Q: The target is acyl carrier protein, from Bacteria, and the binder is a nanobody. Residues are numbered sequentially along each chain as shown.
Target sequence: MTDKTATDITKEIRAFLEENYLLSDDGSKLDENTSLLDEGIIDSTGVLELITFLEDEFGITVEDDEILPENLDSLAKITAYVERKSK
Starting nanobody sequence: QVQLVESGGGLVQAGGSLRLSCAASGYSLSRFDMGWFRQAPGKEREGVAAMDLLGVETLYADSVKGRFTISRDKGKNTVYLQMDSLKPEDTATYYCAATQGSFRFENFDQWGQGTQVTVSS

Predicted starting complex, target first:
């Protein structure tokens, strides 16, 4: 069974974020290093929704002590976190 | 059901400092926005400080900016309010609160019992 690649993981997370939290589909792509909270792209409710998405889509469990900005506050950080949890 | 228990209140001289603690039981505070509110006699309850579940965003009432600091210790499941340069006007019952709703003072819906802070001149 082949594990998902980092590119596949990034694509799925990007789609979720862009479809649920960006105001328009104007062809712009979310920069992978942009702070999702500082830029107002997601709020606290959005973080909880993201966690549910990650658990359901990637079959991981997000532990309480892992709910941290270094794991969750940008597309790149979320991708790296999912890669670590999916091994 | 979250139970929130405040402590650290008391009598303090104007210009002094006090640190309030809010311990949660039954639930992890890592999944909640946390806040502190206060209510003085004859006034409506007002938001004082709040922190989102990641600790990235904070809110402060204008009347306490620069004097009060919200913080947390995830390992102890505890939220703090450091209150410096206290004034008699800060006298109130202080409440710890939590929400999983939007990060705004009006959305807090889990409440502690409150702890009294009295600042004498």
């Amino acid at each position: 069974m082949t594990d998902k690649t980092a590119t596949d993981i990034t694509k799925e997370i990007r789609a979720f974020l862009e479809e649920n939290y960006l105001l328009s589909d104007d062809g712009s792509k979310l920069d992978e290093n942009t702070s999702l909270l500082d830029e107002g792209i997601i709020d606290s409710t959005g973080v909880l929704e993201l966690i549910t998405f990650l658990e359901d889509e990637f079959g991981i469990t997000v532990e309480d002590d892992e709910i941290l900005p270094e794991n969750l506050d940008s597309l790149a950080k979320i991708t790296a976190y999912v890669e670590r949890k999916s091994k | 059901q979250v139970q929130l228990v405040e402590s650290g209140g008391g009598l303090v001289q104007a210009g002094g400092s006090l640190r309030l603690s809010c311990a949660a039981s039954g639930y992890s505070l890592s999944r909640f926005d946390m806040g502190w509110f206060r209510q003085a006699p004859g006034k409506e309850r007002e938001g004082v400080a709040a922190m989102d579940l990641l600790g990235v965003e904070t809110l402060y009432a204008d009347s306490v900016k620069g004097r009060f600091t919200i913080s947390r210790d995830k390992g102890k499941n505890t939220v703090y309010l450091q209150m410096d340069s206290l004034k008699p006007e800060d006298t109130a019952t202080y409440y710890c609160a939590a929400t999983q709703g939007s990060f705004r003072f009006e959305n807090f819906d889990q409440w502690g019992q409150g702890t009294q802070v009295t600042v004498s001149s």
Structures and shifts in binding alike are computed here, and no experiment has confirmed them. The first candidate carries Leu53Gly. Leu53 is in CDR2, and its side chain lies against the target's Ser44, Val47 and Leu48. Is the Leu53Gly variant a stronger binder?

A: No, it's predicted to be a much weaker one, so the starting design remains the running best. The model finds no reliable placement for Gly53, so no new contacts can be read. The likely reason is that glycine has no side chain to cover Val47 and Leu48, both greasy residues.

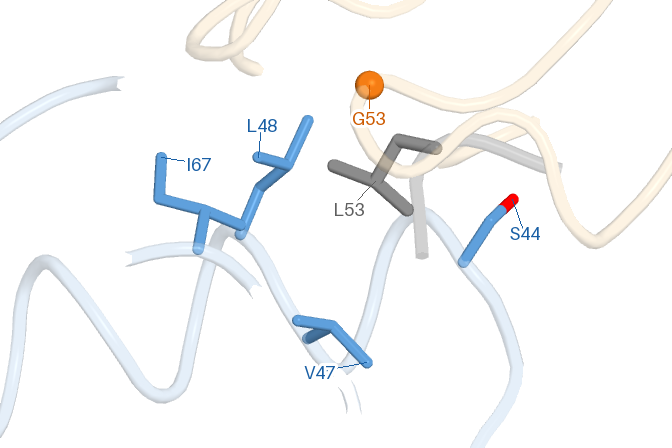
Leu53Gly beside target residues Ser44, Val47, Leu48 and Ile67, with the old side chain in gray, the new residue in orange and the target in blue. These views use one predicted model apiece and draw its polar contacts as dashes; the text goes by what most predictions agree on, which may be fewer bonds.

Q: Next, Arg31Pro in CDR1. Arg31 forms a salt bridge with the target's Asp64, hydrogen-bonds to the backbone of Val62 and rests against Ile67. Does Arg31Pro reduce the binder's affinity for the target?

A: Yes, the prediction is that it reduces it, and the starting design stays in place. Pro31 has no dependable modelled position. Proline is uncharged and its side chain can't hydrogen-bond, so it probably can't replace what arginine offers Asp64 and Val62.

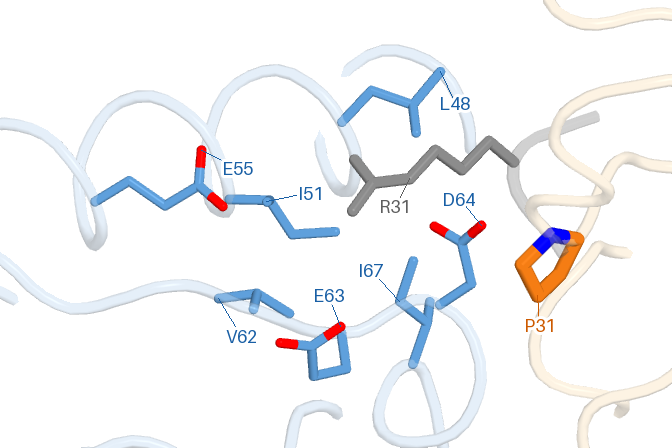
Arg31Pro near target residues Val62, Asp64 and Ile67.

Q: Now CDR3, with Gly101Ala. The backbone of Gly101 hydrogen-bonds to the target's Thr45. Is Gly101Ala something I'd regret ordering, binding-wise?

A: Not really; predicted binding is about unchanged, and the mutation isn't carried forward. Ala101 has only slight contact with Ser44 and Thr45, and the hydrogen bond is gone from the model. Perhaps that bond contributes little in this design, while a methyl group is small enough to be tolerated.

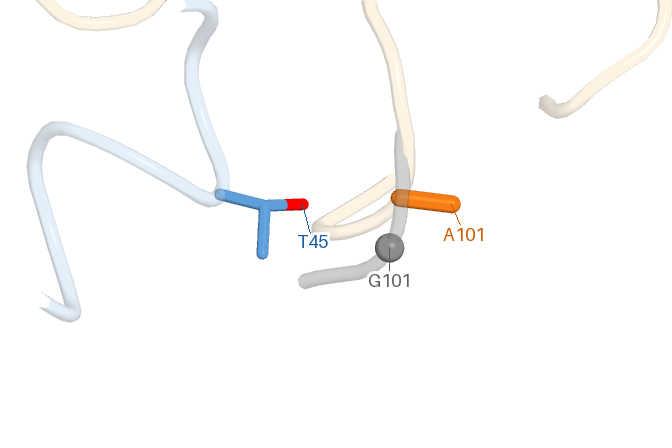
Gly101Ala next to the target's Thr45.

Q: One position along in CDR3 is Ser102Ala. Ser102 makes only marginal contact with the target's Asp43 and Thr45. If the Ser102Ala variant were made, would it lose grip on the target?

A: No, its grip is expected to stay about the same, and the running best doesn't change. Ala102 grazes the same two residues. The serine hydroxyl makes no modelled hydrogen bond to the target, so losing it probably costs little.

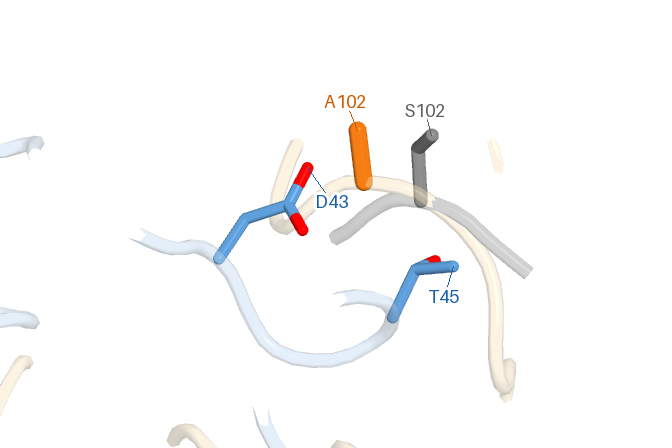
Ser102Ala near target residues Asp43 and Thr45.

Q: Back to CDR2 for Val56Ala. Val56 sits against the target's Leu37 and Pro69. Is the Val56Ala variant worse at binding than the running best?

A: Yes, worse, according to the prediction, so valine stays. Ala56 isn't placed with any confidence. Alanine is smaller than valine, and it probably covers less of the greasy surface at Leu37 and Pro69.

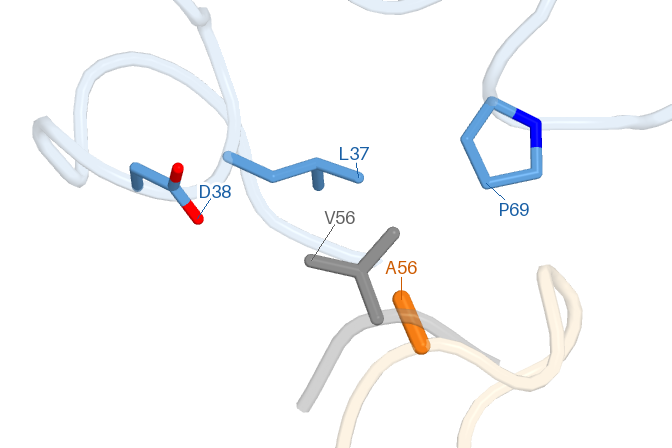
Val56Ala beside target residues Leu37, Asp38 and Pro69.

Q: The next candidate has Glu57Arg, also in CDR2. Glu57 just brushes the target's Leu37. Is the Glu57Arg variant a stronger binder?

A: Yes, stronger, by prediction, and it becomes the running best. Arg57 now lies against both Leu37 and Asp38. Nearby, Arg31 reaches Leu48 and Val56 touches Asp38 and Asp73, although Ser28 loses a hydrogen bond to Asp64. A plausible reason is charge: a positive side chain replaces a negative one close to the acidic Asp38, though no salt bridge is modelled there.

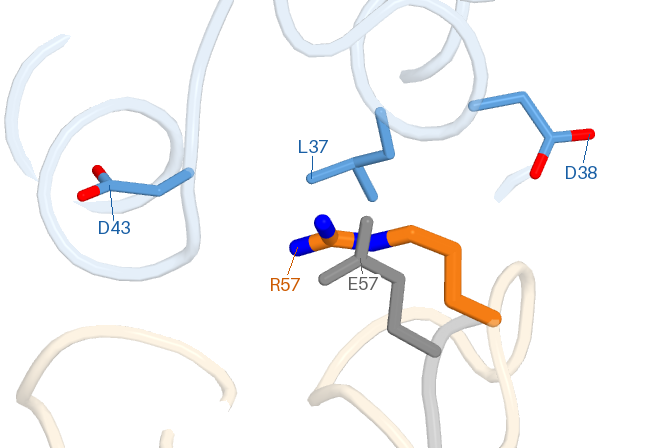
Glu57Arg with target residues Leu37, Asp38 and Asp43.

Q: On that design, take Leu54Ile in CDR2. Leu54 touches the target's Leu37, Ile67, Leu68, Pro69, Leu72 and Asp73. Does Leu54Ile reduce the binder's affinity for the target?

A: Yes, it's predicted to reduce it, and the Glu57Arg design remains the running best. Ile54 keeps Leu37, Leu68, Pro69 and Leu72 but loses Ile67 and Asp73. Ser28 regains its hydrogen bond to Asp64, which evidently doesn't make up the difference. Isoleucine is just as greasy as leucine, so the branching of its side chain, which gives it a different shape, is the likelier problem.

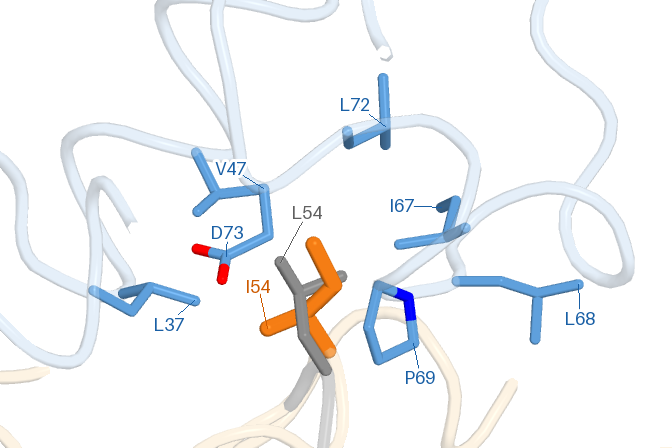
Leu54Ile among target residues Leu37, Ile67, Leu68, Pro69, Leu72 and Asp73.

Q: Now two mutations together: Ser30His in CDR1 and Gln100Val in CDR3. Ser30 hydrogen-bonds to the backbone of the target's Asp64 and also touches Ile67. Gln100 lies against Leu48, and its backbone hydrogen-bonds to Thr45. Is the pair something I'd regret ordering, binding-wise?

A: No, it's predicted to improve binding, and both mutations are carried forward. His30 touches Asp64, Asp65 and Ile67, while Val100 keeps Leu48; the hydrogen bonds made by Ser30 and Gln100 are gone. Elsewhere, Ser28 hydrogen-bonds to Asp64, and Lys74 swaps a hydrogen bond to the backbone of Ile67 for a salt bridge with Glu70. Histidine's larger side chain may help beside the two aspartates, and valine suits greasy Leu48, but nothing here separates the two contributions.

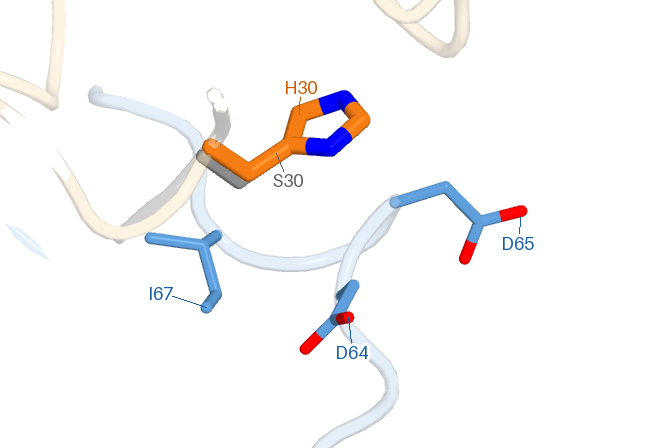
Ser30His, one of the two mutations, with target residues Asp64, Asp65 and Ile67.

Q: Position 54 again, this time Leu54Phe. In the new running best, Leu54 touches Val47 as well as Leu37, Ile67, Leu68, Pro69, Leu72 and Asp73 of the target. If the Leu54Phe variant were made, would it lose grip on the target?

A: Yes, its grip is predicted to loosen by a large margin, so leucine stays. Phe54 keeps every one of those contacts except Asp73. Its neighbor Val56, however, loses Leu37, Asp38 and Asp73, even as the Gly101 backbone gains a hydrogen bond to Thr45. The bulkier aromatic ring probably fits only at its neighbor's expense.

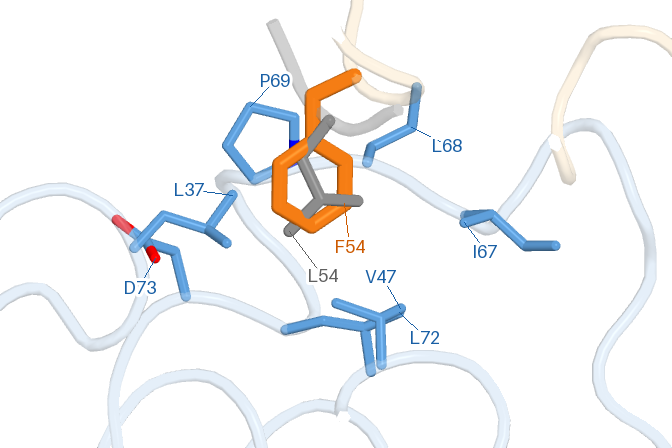
Leu54Phe among target residues Leu37, Val47, Ile67, Leu68, Pro69, Leu72 and Asp73.

Q: In CDR3, consider Val100Asn. Val100 rests against the target's Leu48. Is the Val100Asn variant worse at binding than the running best?

A: Yes, worse, in the prediction, and Val100 is kept. Asn100 gains a backbone hydrogen bond to Thr45 but gives up Leu48. The likely reason is polarity: asparagine is a poor partner for a greasy leucine, and the added hydrogen bond doesn't seem to compensate.

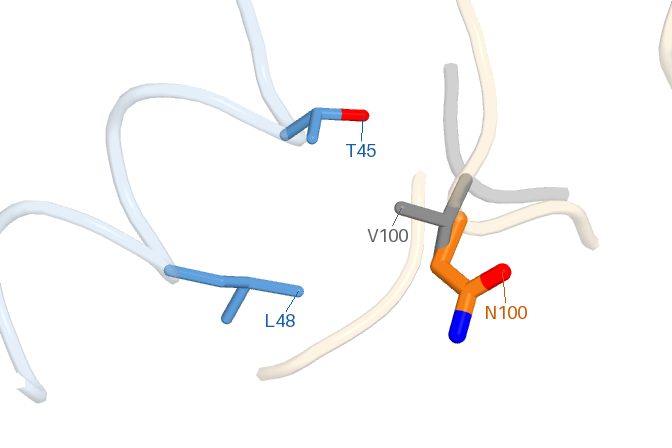
Val100Asn near target residues Thr45 and Leu48.

Q: Met34Val is different. Met34 belongs to CDR1 but has no steady contact with the target. Is the Met34Val variant a stronger binder?

A: Yes, it's predicted to be stronger, and it becomes the running best. Val34 doesn't steadily touch the target either. The backbone of Gly101 gains a hydrogen bond to Ser44, while His30 lets go of Asp65. Any benefit is presumably indirect, through the binder's own packing, but the contacts don't really explain it.

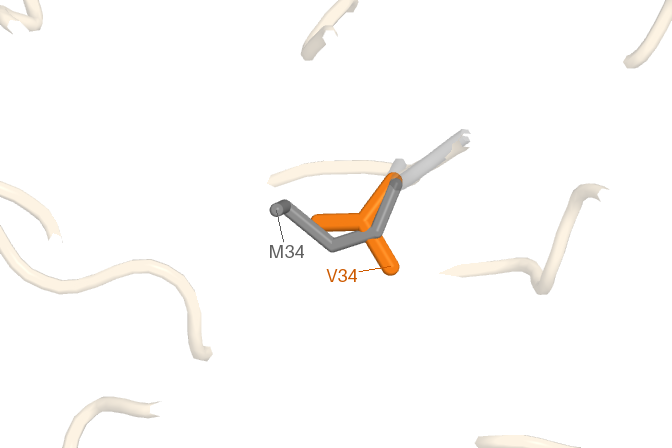
Met34Val, with no target residue close enough to be drawn.

Q: Another pair: Ser28Leu in CDR1 and Gly101Tyr in CDR3. Ser28 hydrogen-bonds to the target's Asp64, and the Gly101 backbone hydrogen-bonds to Ser44. Do Ser28Leu and Gly101Tyr together reduce the binder's affinity for the target?

A: Yes, they're predicted to reduce it greatly, and neither is kept. Leu28 still lies against Asp64 but without the hydrogen bond, and Tyr101 only skims Thr45. Lys74 also loses its salt bridge with Glu70. A greasy side chain suits an aspartate poorly, and tyrosine is far bulkier than glycine; either could be to blame, and this candidate can't say which.

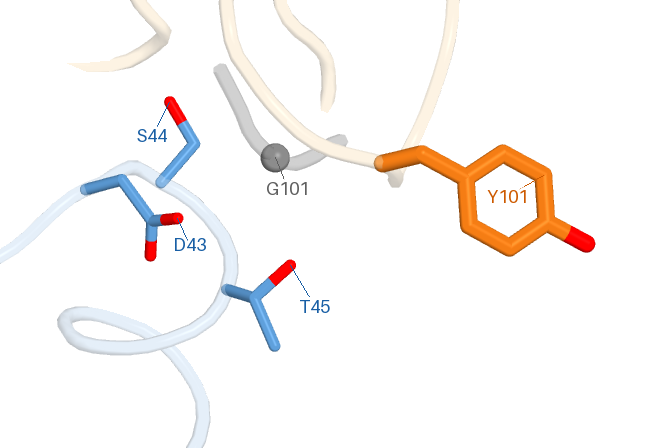
Gly101Tyr, one of the two mutations, near target residues Asp43, Ser44 and Thr45.

Q: A third substitution at position 54 is Leu54Trp. Leu54 still touches Leu37, Val47, Ile67, Leu68, Pro69, Leu72 and Asp73 of the target. Is Leu54Trp something I'd regret ordering, binding-wise?

A: Probably; binding is predicted to get much worse, and the running best stands. Trp54 holds on to all of those residues but Asp73. Around it, Val56 loses Asp38 and Asp73, and Arg57 loses Asp38. As with phenylalanine, the side chain is probably too large to fit without disturbing its neighbors.

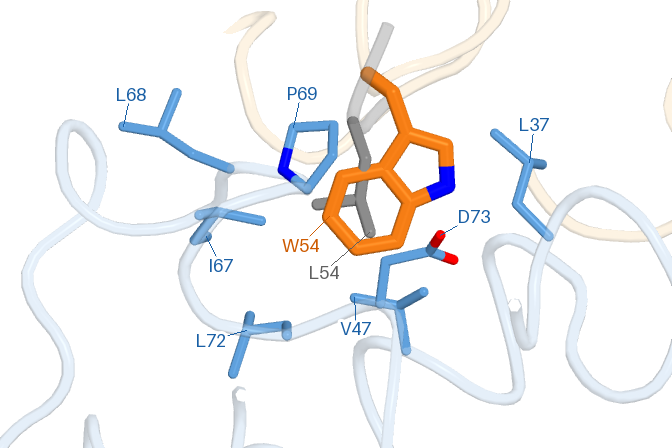
Leu54Trp among target residues Leu37, Val47, Ile67, Leu68, Pro69, Leu72 and Asp73.

Q: Ser102 returns with a much larger replacement, Ser102Tyr. In the running best, this CDR3 serine has only a faint contact with the target's Asp43. If the Ser102Tyr variant were made, would it lose grip on the target?

A: No, its grip is predicted to stay about the same, so the mutation isn't adopted. Tyr102 has the same faint contact with Asp43. The added size apparently finds nothing new to hold, and it does no evident harm.

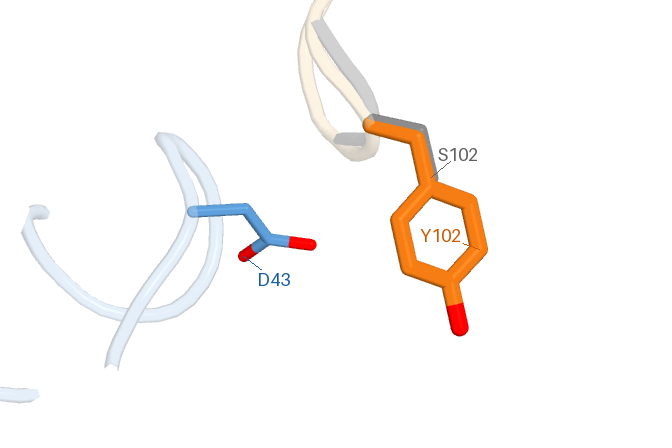
Ser102Tyr near the target's Asp43.

Q: Now Gly101Thr alone, in CDR3. The Gly101 backbone hydrogen-bonds to the target's Ser44. Is the Gly101Thr variant worse at binding than the running best?

A: Yes, worse, by prediction, and glycine stays. Thr101 loses that hydrogen bond and only grazes Thr45, although His30 picks up Asp65 again. Threonine is larger than glycine or alanine, so crowding is a reasonable guess, with the lost hydrogen bond perhaps adding to it.

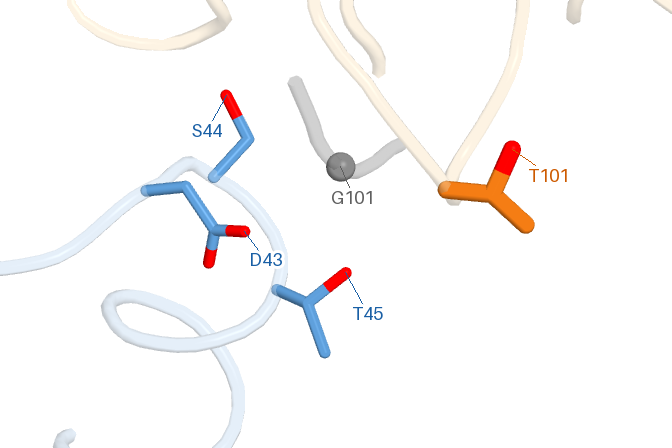
Gly101Thr near target residues Asp43, Ser44 and Thr45.

Q: Two CDR1 mutations come together next, Arg31Ser and Asp33Thr. Arg31 has its salt bridge with the target's Asp64 and touches Leu48 and Ile67, while Asp33 hydrogen-bonds to Ser44. Is the double variant a stronger binder?

A: No, it's predicted to be a much weaker binder, and the running best is unchanged. Neither new residue has a trustworthy modelled position. Both mutations remove a charged side chain, and serine can't form arginine's salt bridge with Asp64. How the loss divides between the two positions is unknown.

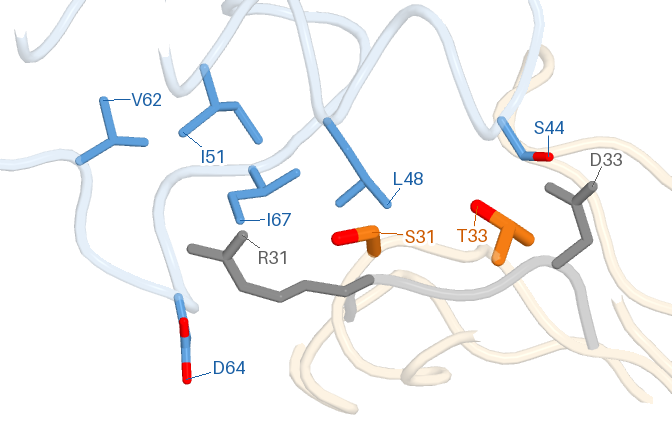
Arg31Ser and Asp33Thr with target residues Ser44, Leu48, Val62, Asp64 and Ile67.

Q: One more pair: His30Val in CDR1 with Gly101Tyr in CDR3. His30 lies against the target's Asp64, and the Gly101 backbone hydrogen-bonds to Ser44. Does this combination reduce the binder's affinity for the target?

A: Yes, the prediction is a large reduction, and neither mutation is carried forward. Val30 touches Asp64 and Ile67, but Tyr101 just skims Thr45 and its backbone hydrogen bond is lost. Leu54 also loses Asp73, and Lys74 trades its salt bridge with Glu70 for a hydrogen bond to the backbone of Ile67. Tyrosine's bulk is again a suspect, but valine's part can't be separated out.

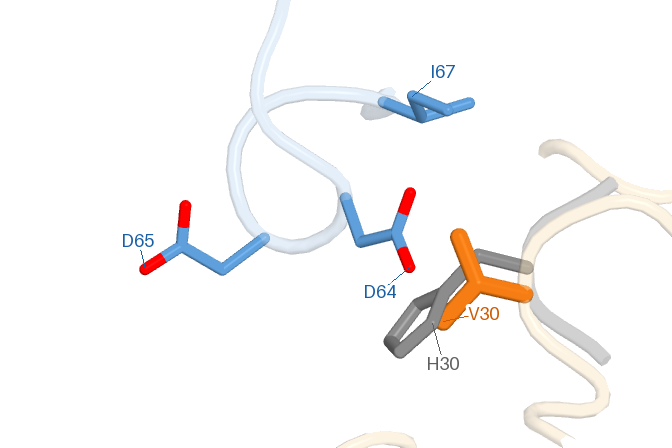
His30Val, one of the two mutations, with target residues Asp64, Asp65 and Ile67.

Q: Which design is the overall best?

A: The one reached with Met34Val. It differs from the start by Glu57Arg, Ser30His, Gln100Val and Met34Val, and it's predicted to bind far better than the starting design.
Final nanobody sequence: QVQLVESGGGLVQAGGSLRLSCAASGYSLHRFDVGWFRQAPGKEREGVAAMDLLGVRTLYADSVKGRFTISRDKGKNTVYLQMDSLKPEDTATYYCAATVGSFRFENFDQWGQGTQVTVSS

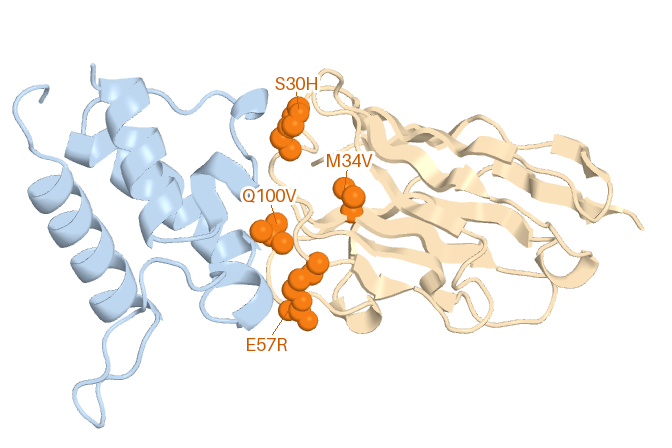
The whole final complex, with the target in pale blue, the binder in pale orange and the side chains that differ from the start as orange spheres.

Q: So what does this target want from a binder?

A: The predictions favor greasy side chains of the right size in CDR2, with charged ones around them. Position 54 is the most closely tested: leucine reaches the target's Leu37, Val47, Ile67, Leu68, Pro69 and Leu72, and isoleucine, phenylalanine and tryptophan all do worse, the two aromatics by far. Keep leucine at 53 and valine at 56, since trimming either one is predicted to hurt.

The target's acidic residues favor positive charge. Keep Arg31 for Asp64, and prefer arginine to glutamate at 57, near Asp38. Lys74 can pair with Glu70, though it was never mutated. Asp33, which hydrogen-bonds to Ser44, is worth keeping, but it was changed only alongside Arg31.

In CDR3, valine at 100 is favored over asparagine against Leu48; its advantage over glutamine was seen only together with Ser30His, so the credit for histidine at 30 is equally shared. Keep position 101 small: alanine was tolerated in the starting design, threonine hurt in a later one, and tyrosine appeared only in pairs that did much worse. Position 102 seems indifferent, as alanine and tyrosine both left predicted binding about the same. Serine at 28 is a cautious choice, since leucine there was tried only beside Gly101Tyr. Finally, valine at 34 is favored even without touching the target, a reminder that contacts alone don't explain every gain.